Shaping an antibody Fv against a bacterial Mov34/MPN/PAD-1 protein

The site on this bacterial Mov34/MPN/PAD-1 family protein posed a mixed chemical problem. Its helices and loops presented aromatic and aliphatic side chains among glutamates and arginines, so a binder had to cover greasy surface without burying charges unpaired.

Target sequence: MIRIPRDQYQAIIEHAQREAPREACGLLGGHGERIERVYPVTNRAELAVEFFAERGLIPPGRDYRPDAPGSIAVERFFMDPEEQFRVLREIERSGLEHLGSYHSHPATEAYPSRTDVELAAFWPNMLLLICSLADPARPVVRAFRVNEGQVSEESILVED

Starting Fv: VH: QVQLVQSGAEVKKPGASVKVSCKASGYTFTNSAYNWVRQAPGQGLEWMGWIYPGRGLTNYAQKVQGRVTMTADTSTSTAYMDLRSLRSDDTAVYYCARQLVLPQFFLASGMDVWGQGTTVTVSS VL: DIVMTQTPLSLSVTPGQPASISCKSSQSLLRSTGRNYLYWYLQKPGQPPQLLIYEVSNRLSGVPDRFSGSGSGTDFTLKISRVEAEDVGIYYCMQNADSPPTFGQGTKVEIK

Here is the predicted structure of the unmutated complex.
Amino acid sequence: MIRIPRDQYQAIIEHAQREAPREACGLLGGHGERIERVYPVTNRAELAVEFFAERGLIPPGRDYRPDAPGSIAVERFFMDPEEQFRVLREIERSGLEHLGSYHSHPATEAYPSRTDVELAAFWPNMLLLICSLADPARPVVRAFRVNEGQVSEESILVED
Amino acid sequence: QVQLVQSGAEVKKPGASVKVSCKASGYTFTNSAYNWVRQAPGQGLEWMGWIYPGRGLTNYAQKVQGRVTMTADTSTSTAYMDLRSLRSDDTAVYYCARQLVLPQFFLASGMDVWGQGTTVTVSS
Amino acid sequence: DIVMTQTPLSLSVTPGQPASISCKSSQSLLRSTGRNYLYWYLQKPGQPPQLLIYEVSNRLSGVPDRFSGSGSGTDFTLKISRVEAEDVGIYYCMQNADSPPTFGQGTKVEIK
Repeated sequence: MIRIPRDQYQAIIEHAQREAPREACGLLGGHGERIERVYPVTNRAELAVEFFAERGLIPPGRDYRPDAPGSIAVERFFMDPEEQFRVLREIERSGLEHLGSYHSHPATEAYPSRTDVELAAFWPNMLLLICSLADPARPVVRAFRVNEGQVSEESILVED
Repeated sequence: QVQLVQSGAEVKKPGASVKVSCKASGYTFTNSAYNWVRQAPGQGLEWMGWIYPGRGLTNYAQKVQGRVTMTADTSTSTAYMDLRSLRSDDTAVYYCARQLVLPQFFLASGMDVWGQGTTVTVSS
Repeated sequence: DIVMTQTPLSLSVTPGQPASISCKSSQSLLRSTGRNYLYWYLQKPGQPPQLLIYEVSNRLSGVPDRFSGSGSGTDFTLKISRVEAEDVGIYYCMQNADSPPTFGQGTKVEIK
């Protein structure tokens, strides 16, 4: 069970709504199974394939083929590297732990894609929140952990 | 406090091995890569390699390939560097330095936390 | 390997005066992200290196604003607007645009 303050829960939804039809993304700070603060991060999806290729960071045993330059669709997010680094250090300075990340699915259900699972495999037991706007009138937020390609869902308790 | 604490100074003969430890505290050990960087007396910084305990991945500098093994013990939050077949030109201060790894795995960040260094002296 | 070349290798500065350190790379550090993966470290006497500036111009939290970085491509500069006694040490640039990461030779900054 993952606990999150209502104002932080709403911040994820509002970020997802502002960014649609692009994916929103960000980081989660807190302790154990309690999210305490949400940190929005700029999505650089258009640069993800080139960034990974230049640095040789495509996971071993995985043939991730980008289509063409600029073909990284709105279905994918890539957090700005400078912002990620700065936010991670801010999480630590605030006395919090880096618990994981969140992103949105503007057109699909709140469930990790195959790509989400493969990229998350680099982080053991990372908390992953996904906000779906497939029905814009009814945002859905679900929480997951991805370990060695296995997706498990966590229930969310929104606290007032 | 986020910190890295290294093992104490070592004096070795040529041909011996040394294993330096680097204990992390104040953050999640497996969320970072651990670089080993050495500095010979009066010289600059030389990168030796990194280990990412979260995935068990390593990358070694060409100059020390075949003589170095980097390992980690997640139960004690400790990274290790084992350097074998020591030569007098391996005399240096050996630093461990963390590099944050993010959900989408990349090492584009800087090395933002360093251990205090471990002096290794190799002499006949 | 990308070779990083610093100038000068030694710099003697009157307290309160500016200092400037050049770092040149053998290859462009600019990547398709529009970013240059260039970092500055300070090693104070008897201490390990400490990160000052990441990605050319971003000061790490807690680093005084008298430190500034600039540059692009192959040419980068660290400036100290007013050198203080605590700024003494050896400054290194480092690239992490390509594996392996590589450091410049260092620039020793002294007071006087």

All structures and outcomes here were computed, and none was measured experimentally. H: and L: mark the binder's heavy and light chains, each numbered sequentially, and unprefixed residues belong to the target. Each candidate was made from the working design, the best so far, initially the starting Fv.

H:F106A + L:Y54I was predicted to diminish binding. H:Phe106 had only grazed Leu57, and alanine made no lasting contact. In the framework, L:Ile54 still lay against Phe85 but lost the tyrosine's packing and hydrogen bond with Glu82. That plausibly contributed, although H:Gln104 also lost its bond to the Met79 backbone.

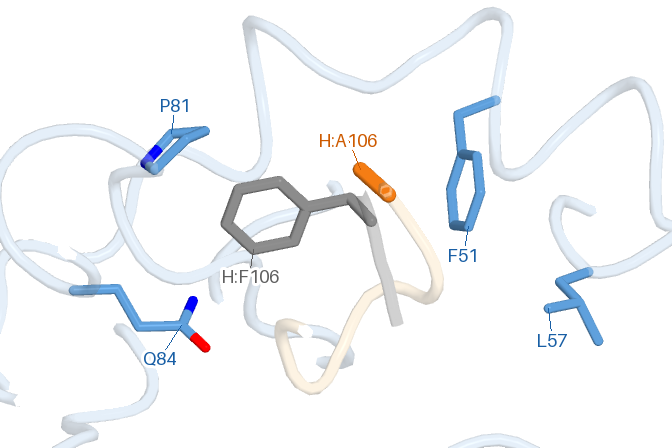
H:F106A near Phe51, Leu57, Pro81 and Gln84, with the old side chain gray, the new one orange and target residues blue. These views use one predicted model apiece and draw its polar contacts as dashes; the text counts only contacts that most of the models share.

With H:N31L + L:R35K, predicted affinity fell sharply. H:Asn31 in CDR-H1 had brushed His98 and Trp123, while L:Arg35 in CDR-L1 had formed a salt bridge with Asp80. Lysine keeps the charge without arginine's flat guanidinium group, but no reliable complex emerged to show which mutation mattered.

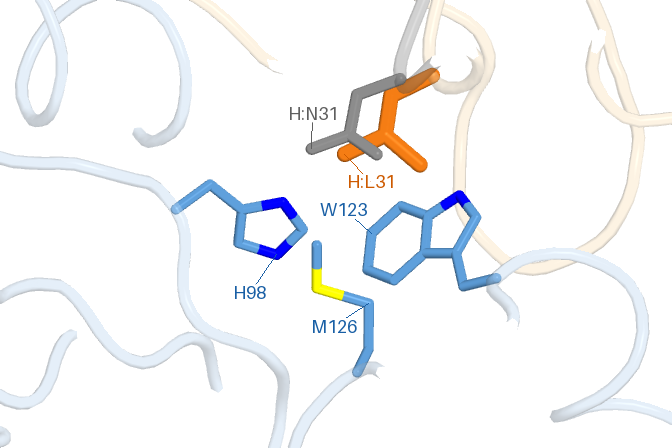
H:N31L with His98, Trp123 and Met126.

H:R98K + L:S32T + L:Y37F + L:L60I made the modelled interaction much weaker. H:Arg98 had paired with Glu92, L:Ser32 had hydrogen-bonded to Glu54, L:Tyr37 had skimmed Phe51 and Arg55, and L:Leu60 had rested on Phe85 and Arg89. Each exchange was conservative, yet together they left the binder's placement uncertain.

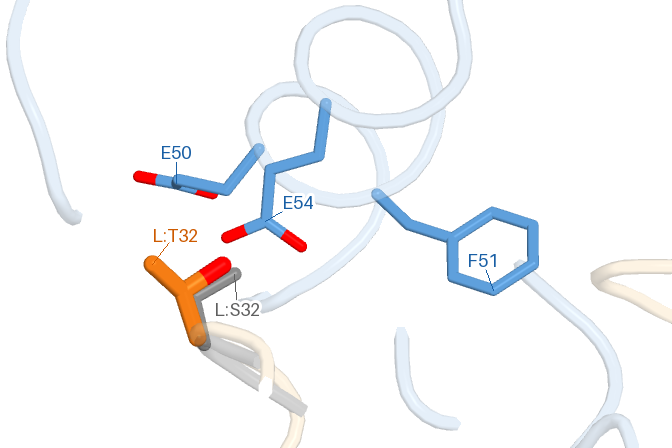
L:S32T, overlaid on the earlier design's pose, beside Glu50, Phe51 and Glu54.

H:N31L + H:L102F + H:P103Y + L:S32H left predicted affinity about level and was not kept. H:Leu31 reached Trp123 and Met126. In CDR-H3, H:Phe102 spread across Pro81, Gln84 and Phe85, while H:Tyr103 extended beyond Trp123 to residues including Phe77 and Met79. L:His32 bonded to Glu50 but gave up the serine's bonds to Glu54. The extra packing brought no net gain, perhaps because that polar loss offset it.

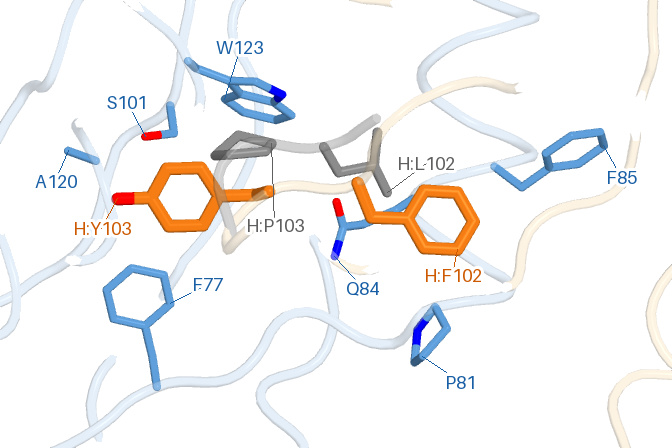
H:P103Y and H:L102F among Phe77, Pro81, Gln84, Phe85 and Trp123.

After H:F105W + L:Y54R, the modelled interaction was essentially as strong as before, and the working design stayed. H:Phe105 had made only glancing contacts, whereas tryptophan settled against Phe51, Phe78 and Pro81. L:Arg54 retained Phe85 and formed a salt bridge with Glu82, but the bridge from L:Arg35 to Asp80 disappeared. Gains and losses may have cancelled.

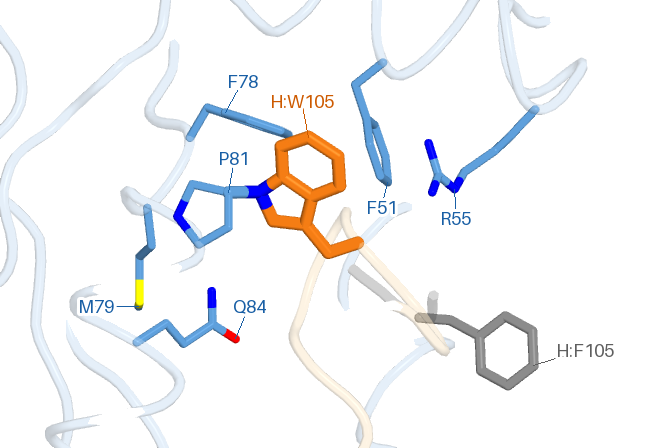
H:F105W near Phe51, Phe78 and Pro81, with the old binder overlaid on the new pose.

The modelled interface deteriorated badly with H:Y27H + H:D112Q + L:S32Y + L:Y37E. H:Tyr27 and L:Tyr37 had been marginal, but the other mutations removed the charge pairing H:Asp112 with Arg89 and the serine hydroxyl bonding to Glu54. A new glutamate in CDR-L1 might also have been unwelcome near the acidic Glu50 and Glu54. With no dependable structure, these remained guesses.

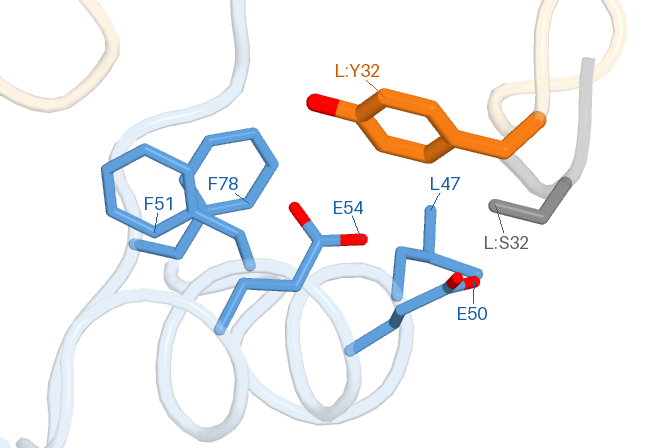
L:S32Y with Leu47, Glu50, Phe51, Glu54 and Phe78.

H:Y52V + L:S32Y made little difference to predicted affinity and was set aside. Valine lost H:Tyr52's hydrogen bond to the Phe122 backbone, but its CDR-H2 neighbour H:Arg55 took over that bond. L:Tyr32 traded the Glu54 bonds for packing against Phe51. Both losses appeared to be compensated, so L:S32Y alone was an unlikely cause of the preceding drop.

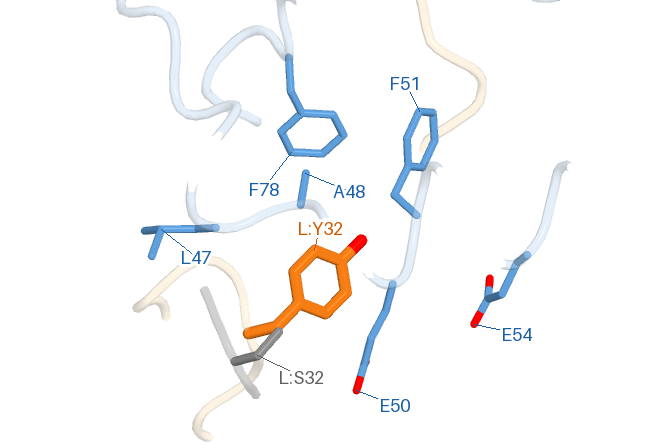
L:S32Y beside Ala48, Glu50, Phe51 and Glu54.

Predicted affinity was lower for H:L57I + H:R98E + L:R31N + L:E55L. H:Leu57 had lacked a steady partner, while L:Arg31 had leaned on Glu54 and L:Glu55 on Glu82. Reversing the charge of H:Arg98 would turn attraction to Glu92 into repulsion. That was a reasonable suspect, though the complex was too uncertain to check.

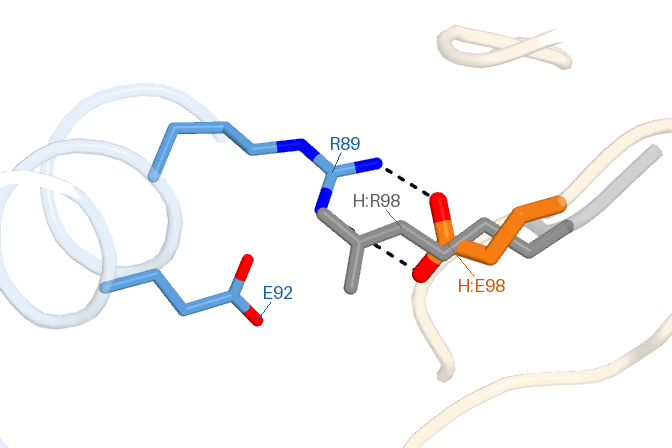
H:R98E with Arg89 and Glu92.

H:L100F + H:A108G was predicted to boost binding and became the working design. In CDR-H3, H:Leu100 had touched only Phe85, whereas phenylalanine lay along the helix against Phe85, Leu88, Arg89 and Glu92. Glycine gave up a faint contact with Arg55, and H:Gln104 lost its bonds to the Phe77 and Met79 backbones while reaching Leu119. The ring's broader coverage seemed the likeliest benefit, but added loop flexibility from glycine could not be excluded.

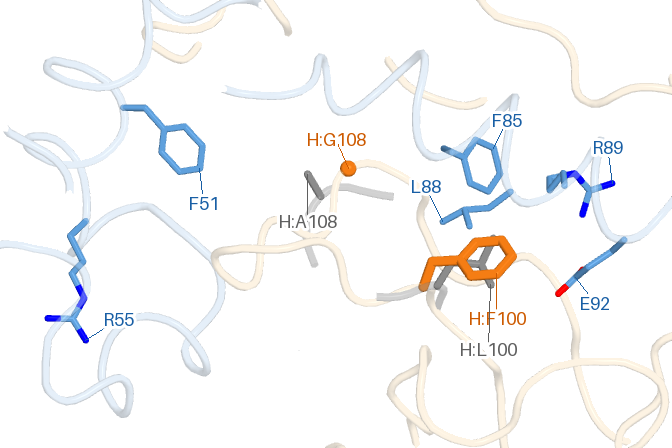
H:L100F and H:A108G with Arg55, Phe85, Leu88, Arg89 and Glu92.

On that background, H:Y52R + H:Q104D weakened the modelled interaction. H:Arg52 stayed against Phe122 without the tyrosine's bond to its backbone. H:Asp104 kept Phe78 but exchanged Phe52 and Leu119 for Phe51, placing a carboxylate among aromatic rings, where shedding water is probably costly. The binder also shifted, and H:Pro103 left Trp123.

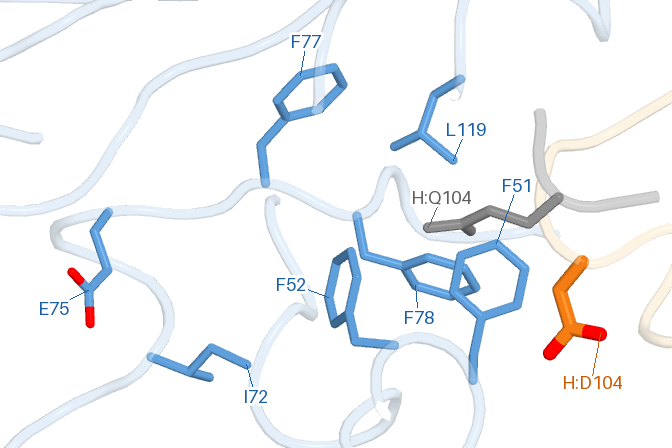
H:Q104D among Phe51, Phe52, Phe78 and Leu119.

With H:N31G + H:P103N + H:S109T + L:T33S, predicted affinity rose, and all four mutations were carried forward. Where proline had rested on Trp123, H:Asn103 nestled against Phe78 and Met79 and hydrogen-bonded to Gln84 and the Met79 backbone. L:Ser33, replacing a threonine that had scarcely reached Leu47, met Phe51 and bonded to Glu54. H:Thr109 stayed on Phe85, while H:Gly31 surrendered a bond to His98. The binder moved, bringing H:Phe105 onto Phe52 and H:Leu107 onto Leu57 and taking H:Tyr52 off Phe122. The new hydrogen bonds plausibly helped, though no mutation was tested alone.

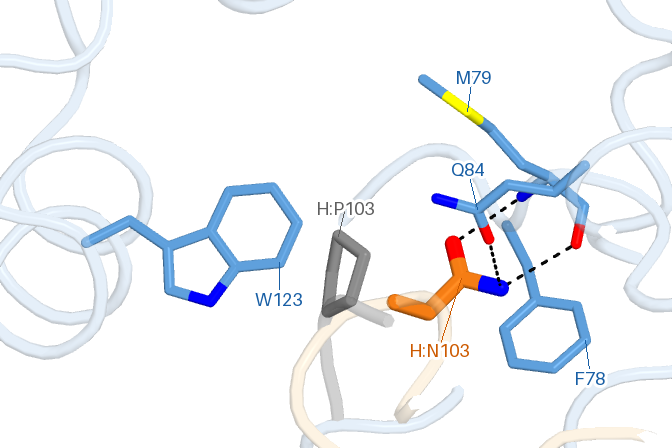
H:P103N with Phe78, Met79, Gln84 and Trp123.

H:Y27D + H:T30M + H:G31Y + H:L102N was predicted to diminish binding greatly. The three CDR-H1 positions had hardly engaged the target, whereas H:Leu102 had covered Pro81, Gln84 and Phe85. A polar amide may have suited that patch poorly, and H:Asp27 may have repelled Glu92, but the binder could not be placed with confidence.

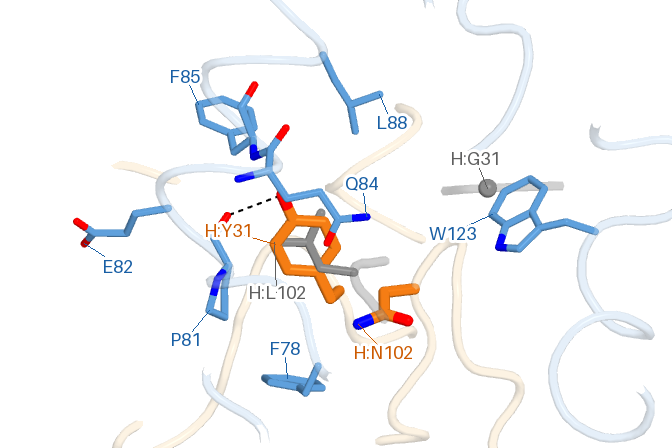
H:L102N and H:G31Y near Pro81, Gln84, Phe85 and Trp123.

For H:G31Y + H:L102Y + L:Y37H + L:Y54T, predicted affinity fell. H:Tyr31 engaged His98, Trp123 and Pro124, and H:Tyr102 swapped Pro81 for Leu88. L:Thr54 preserved the Glu82 bond and Phe85 contact, but L:His37 lost the tyrosine's bond to Glu54. As the binder shifted, H:Phe106 left Phe51 and Pro81, and H:Leu107 left Leu57. These losses apparently outweighed the additions, including a restored bond from H:Tyr52 to Phe122.

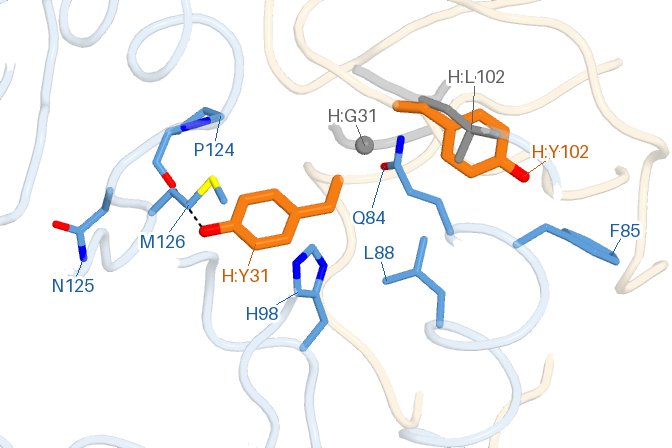
H:L102Y and H:G31Y with Gln84, Phe85, Leu88, His98 and Pro124.

H:R55M + H:L102S gave a much lower predicted affinity. H:Arg55 had bonded to the Leu57 backbone and lain against Phe122, while methionine met only Ala121. H:Ser102 made just fleeting contacts in place of the leucine's packing, and H:Asn103 and H:Leu107 slipped off Phe78 and Leu57, respectively. This again suggested that H:Leu102 supplied useful hydrophobic bulk, although losing the arginine could also have mattered.

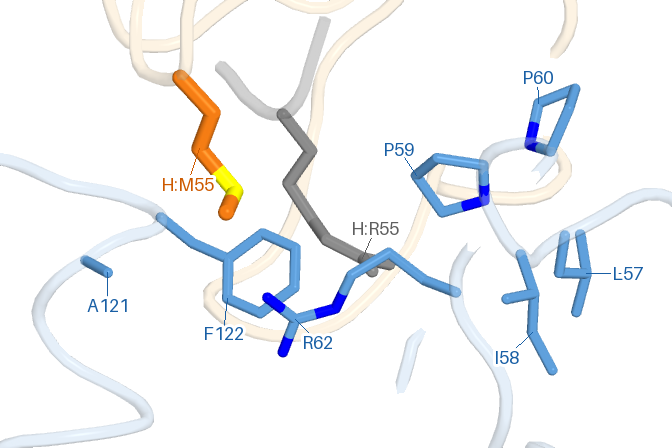
H:R55M beside Leu57, Pro59, Ala121 and Phe122.

The modelled interaction became far weaker with H:L107F + H:T109S + H:D112G + L:Y37N. H:Leu107 had fitted against Leu57 and H:Thr109 against Phe85, where serine had served earlier. Glycine removed the carboxylate facing Arg89, and asparagine probably lacked the tyrosine's reach to Glu54. No trustworthy complex was available to separate these effects.

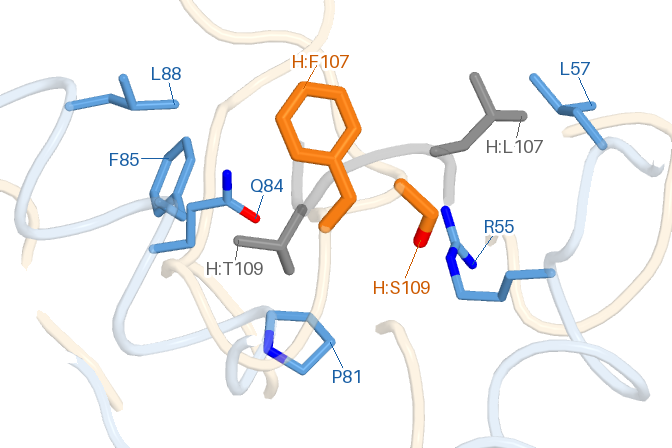
H:L107F and H:T109S, overlaid on the earlier design's pose, near Arg55, Leu57 and Phe85.

With H:R55E + H:R98L, the modelled interface deteriorated severely. Glutamate could not donate H:Arg55's hydrogen bond to the Leu57 backbone, and leucine could not replace H:Arg98's salt bridge with Glu92. Both mutations also made the binder more negative against a glutamate-rich site. Any of these might have contributed, since the new arrangement was unresolved.

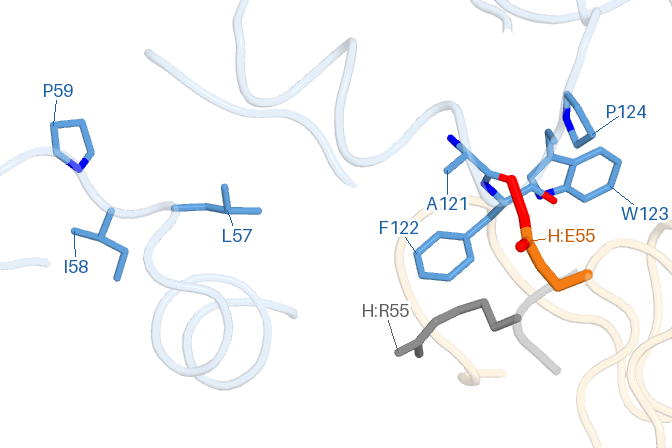
H:R55E with Leu57, Pro59, Phe122 and Trp123.

The best design overall carried H:N31G + H:L100F + H:P103N + H:A108G + H:S109T + L:T33S. Its interface was modelled with confidence, and its predicted affinity was far higher than that of the starting Fv.

Final sequence: VH: QVQLVQSGAEVKKPGASVKVSCKASGYTFTGSAYNWVRQAPGQGLEWMGWIYPGRGLTNYAQKVQGRVTMTADTSTSTAYMDLRSLRSDDTAVYYCARQFVLNQFFLGTGMDVWGQGTTVTVSS VL: DIVMTQTPLSLSVTPGQPASISCKSSQSLLRSSGRNYLYWYLQKPGQPPQLLIYEVSNRLSGVPDRFSGSGSGTDFTLKISRVEAEDVGIYYCMQNADSPPTFGQGTKVEIK

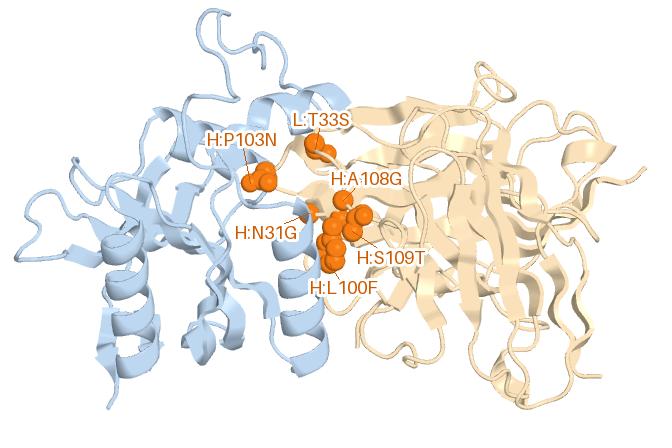
The whole final complex, with the target pale blue, the binder pale orange and side chains that differ from the start as orange spheres.

The predictions favored a largely hydrophobic CDR-H3 at the centre: aromatic H:Phe100 on Phe85 and Leu88, aliphatic H:Leu102 across Pro81, Gln84 and Phe85, and H:Phe105, H:Phe106 and H:Leu107 over Phe51, Phe52 and Leu57. Within it, the small neutral amide of H:Asn103 bonded to Gln84 and the Met79 backbone. Around it, they favored complementary charges, with H:Arg98 facing Glu92, H:Asp112 facing Arg89 and L:Arg35 facing Asp80. Hydrogen-bond donors completed the rim, with L:Ser32, L:Ser33 and L:Tyr37 at Glu54, L:Tyr54 at Glu82, and H:Arg55 at the Leu57 backbone.

Because mutations always came in groups, each preference remained an inference. On that basis, the predictions argued against small polar replacements for H:Leu102, acids in place of H:Arg55 or H:Gln104, disturbing H:Arg98 or H:Asp112, and adding aromatic bulk at the expense of existing hydrogen bonds and CDR-H3 packing.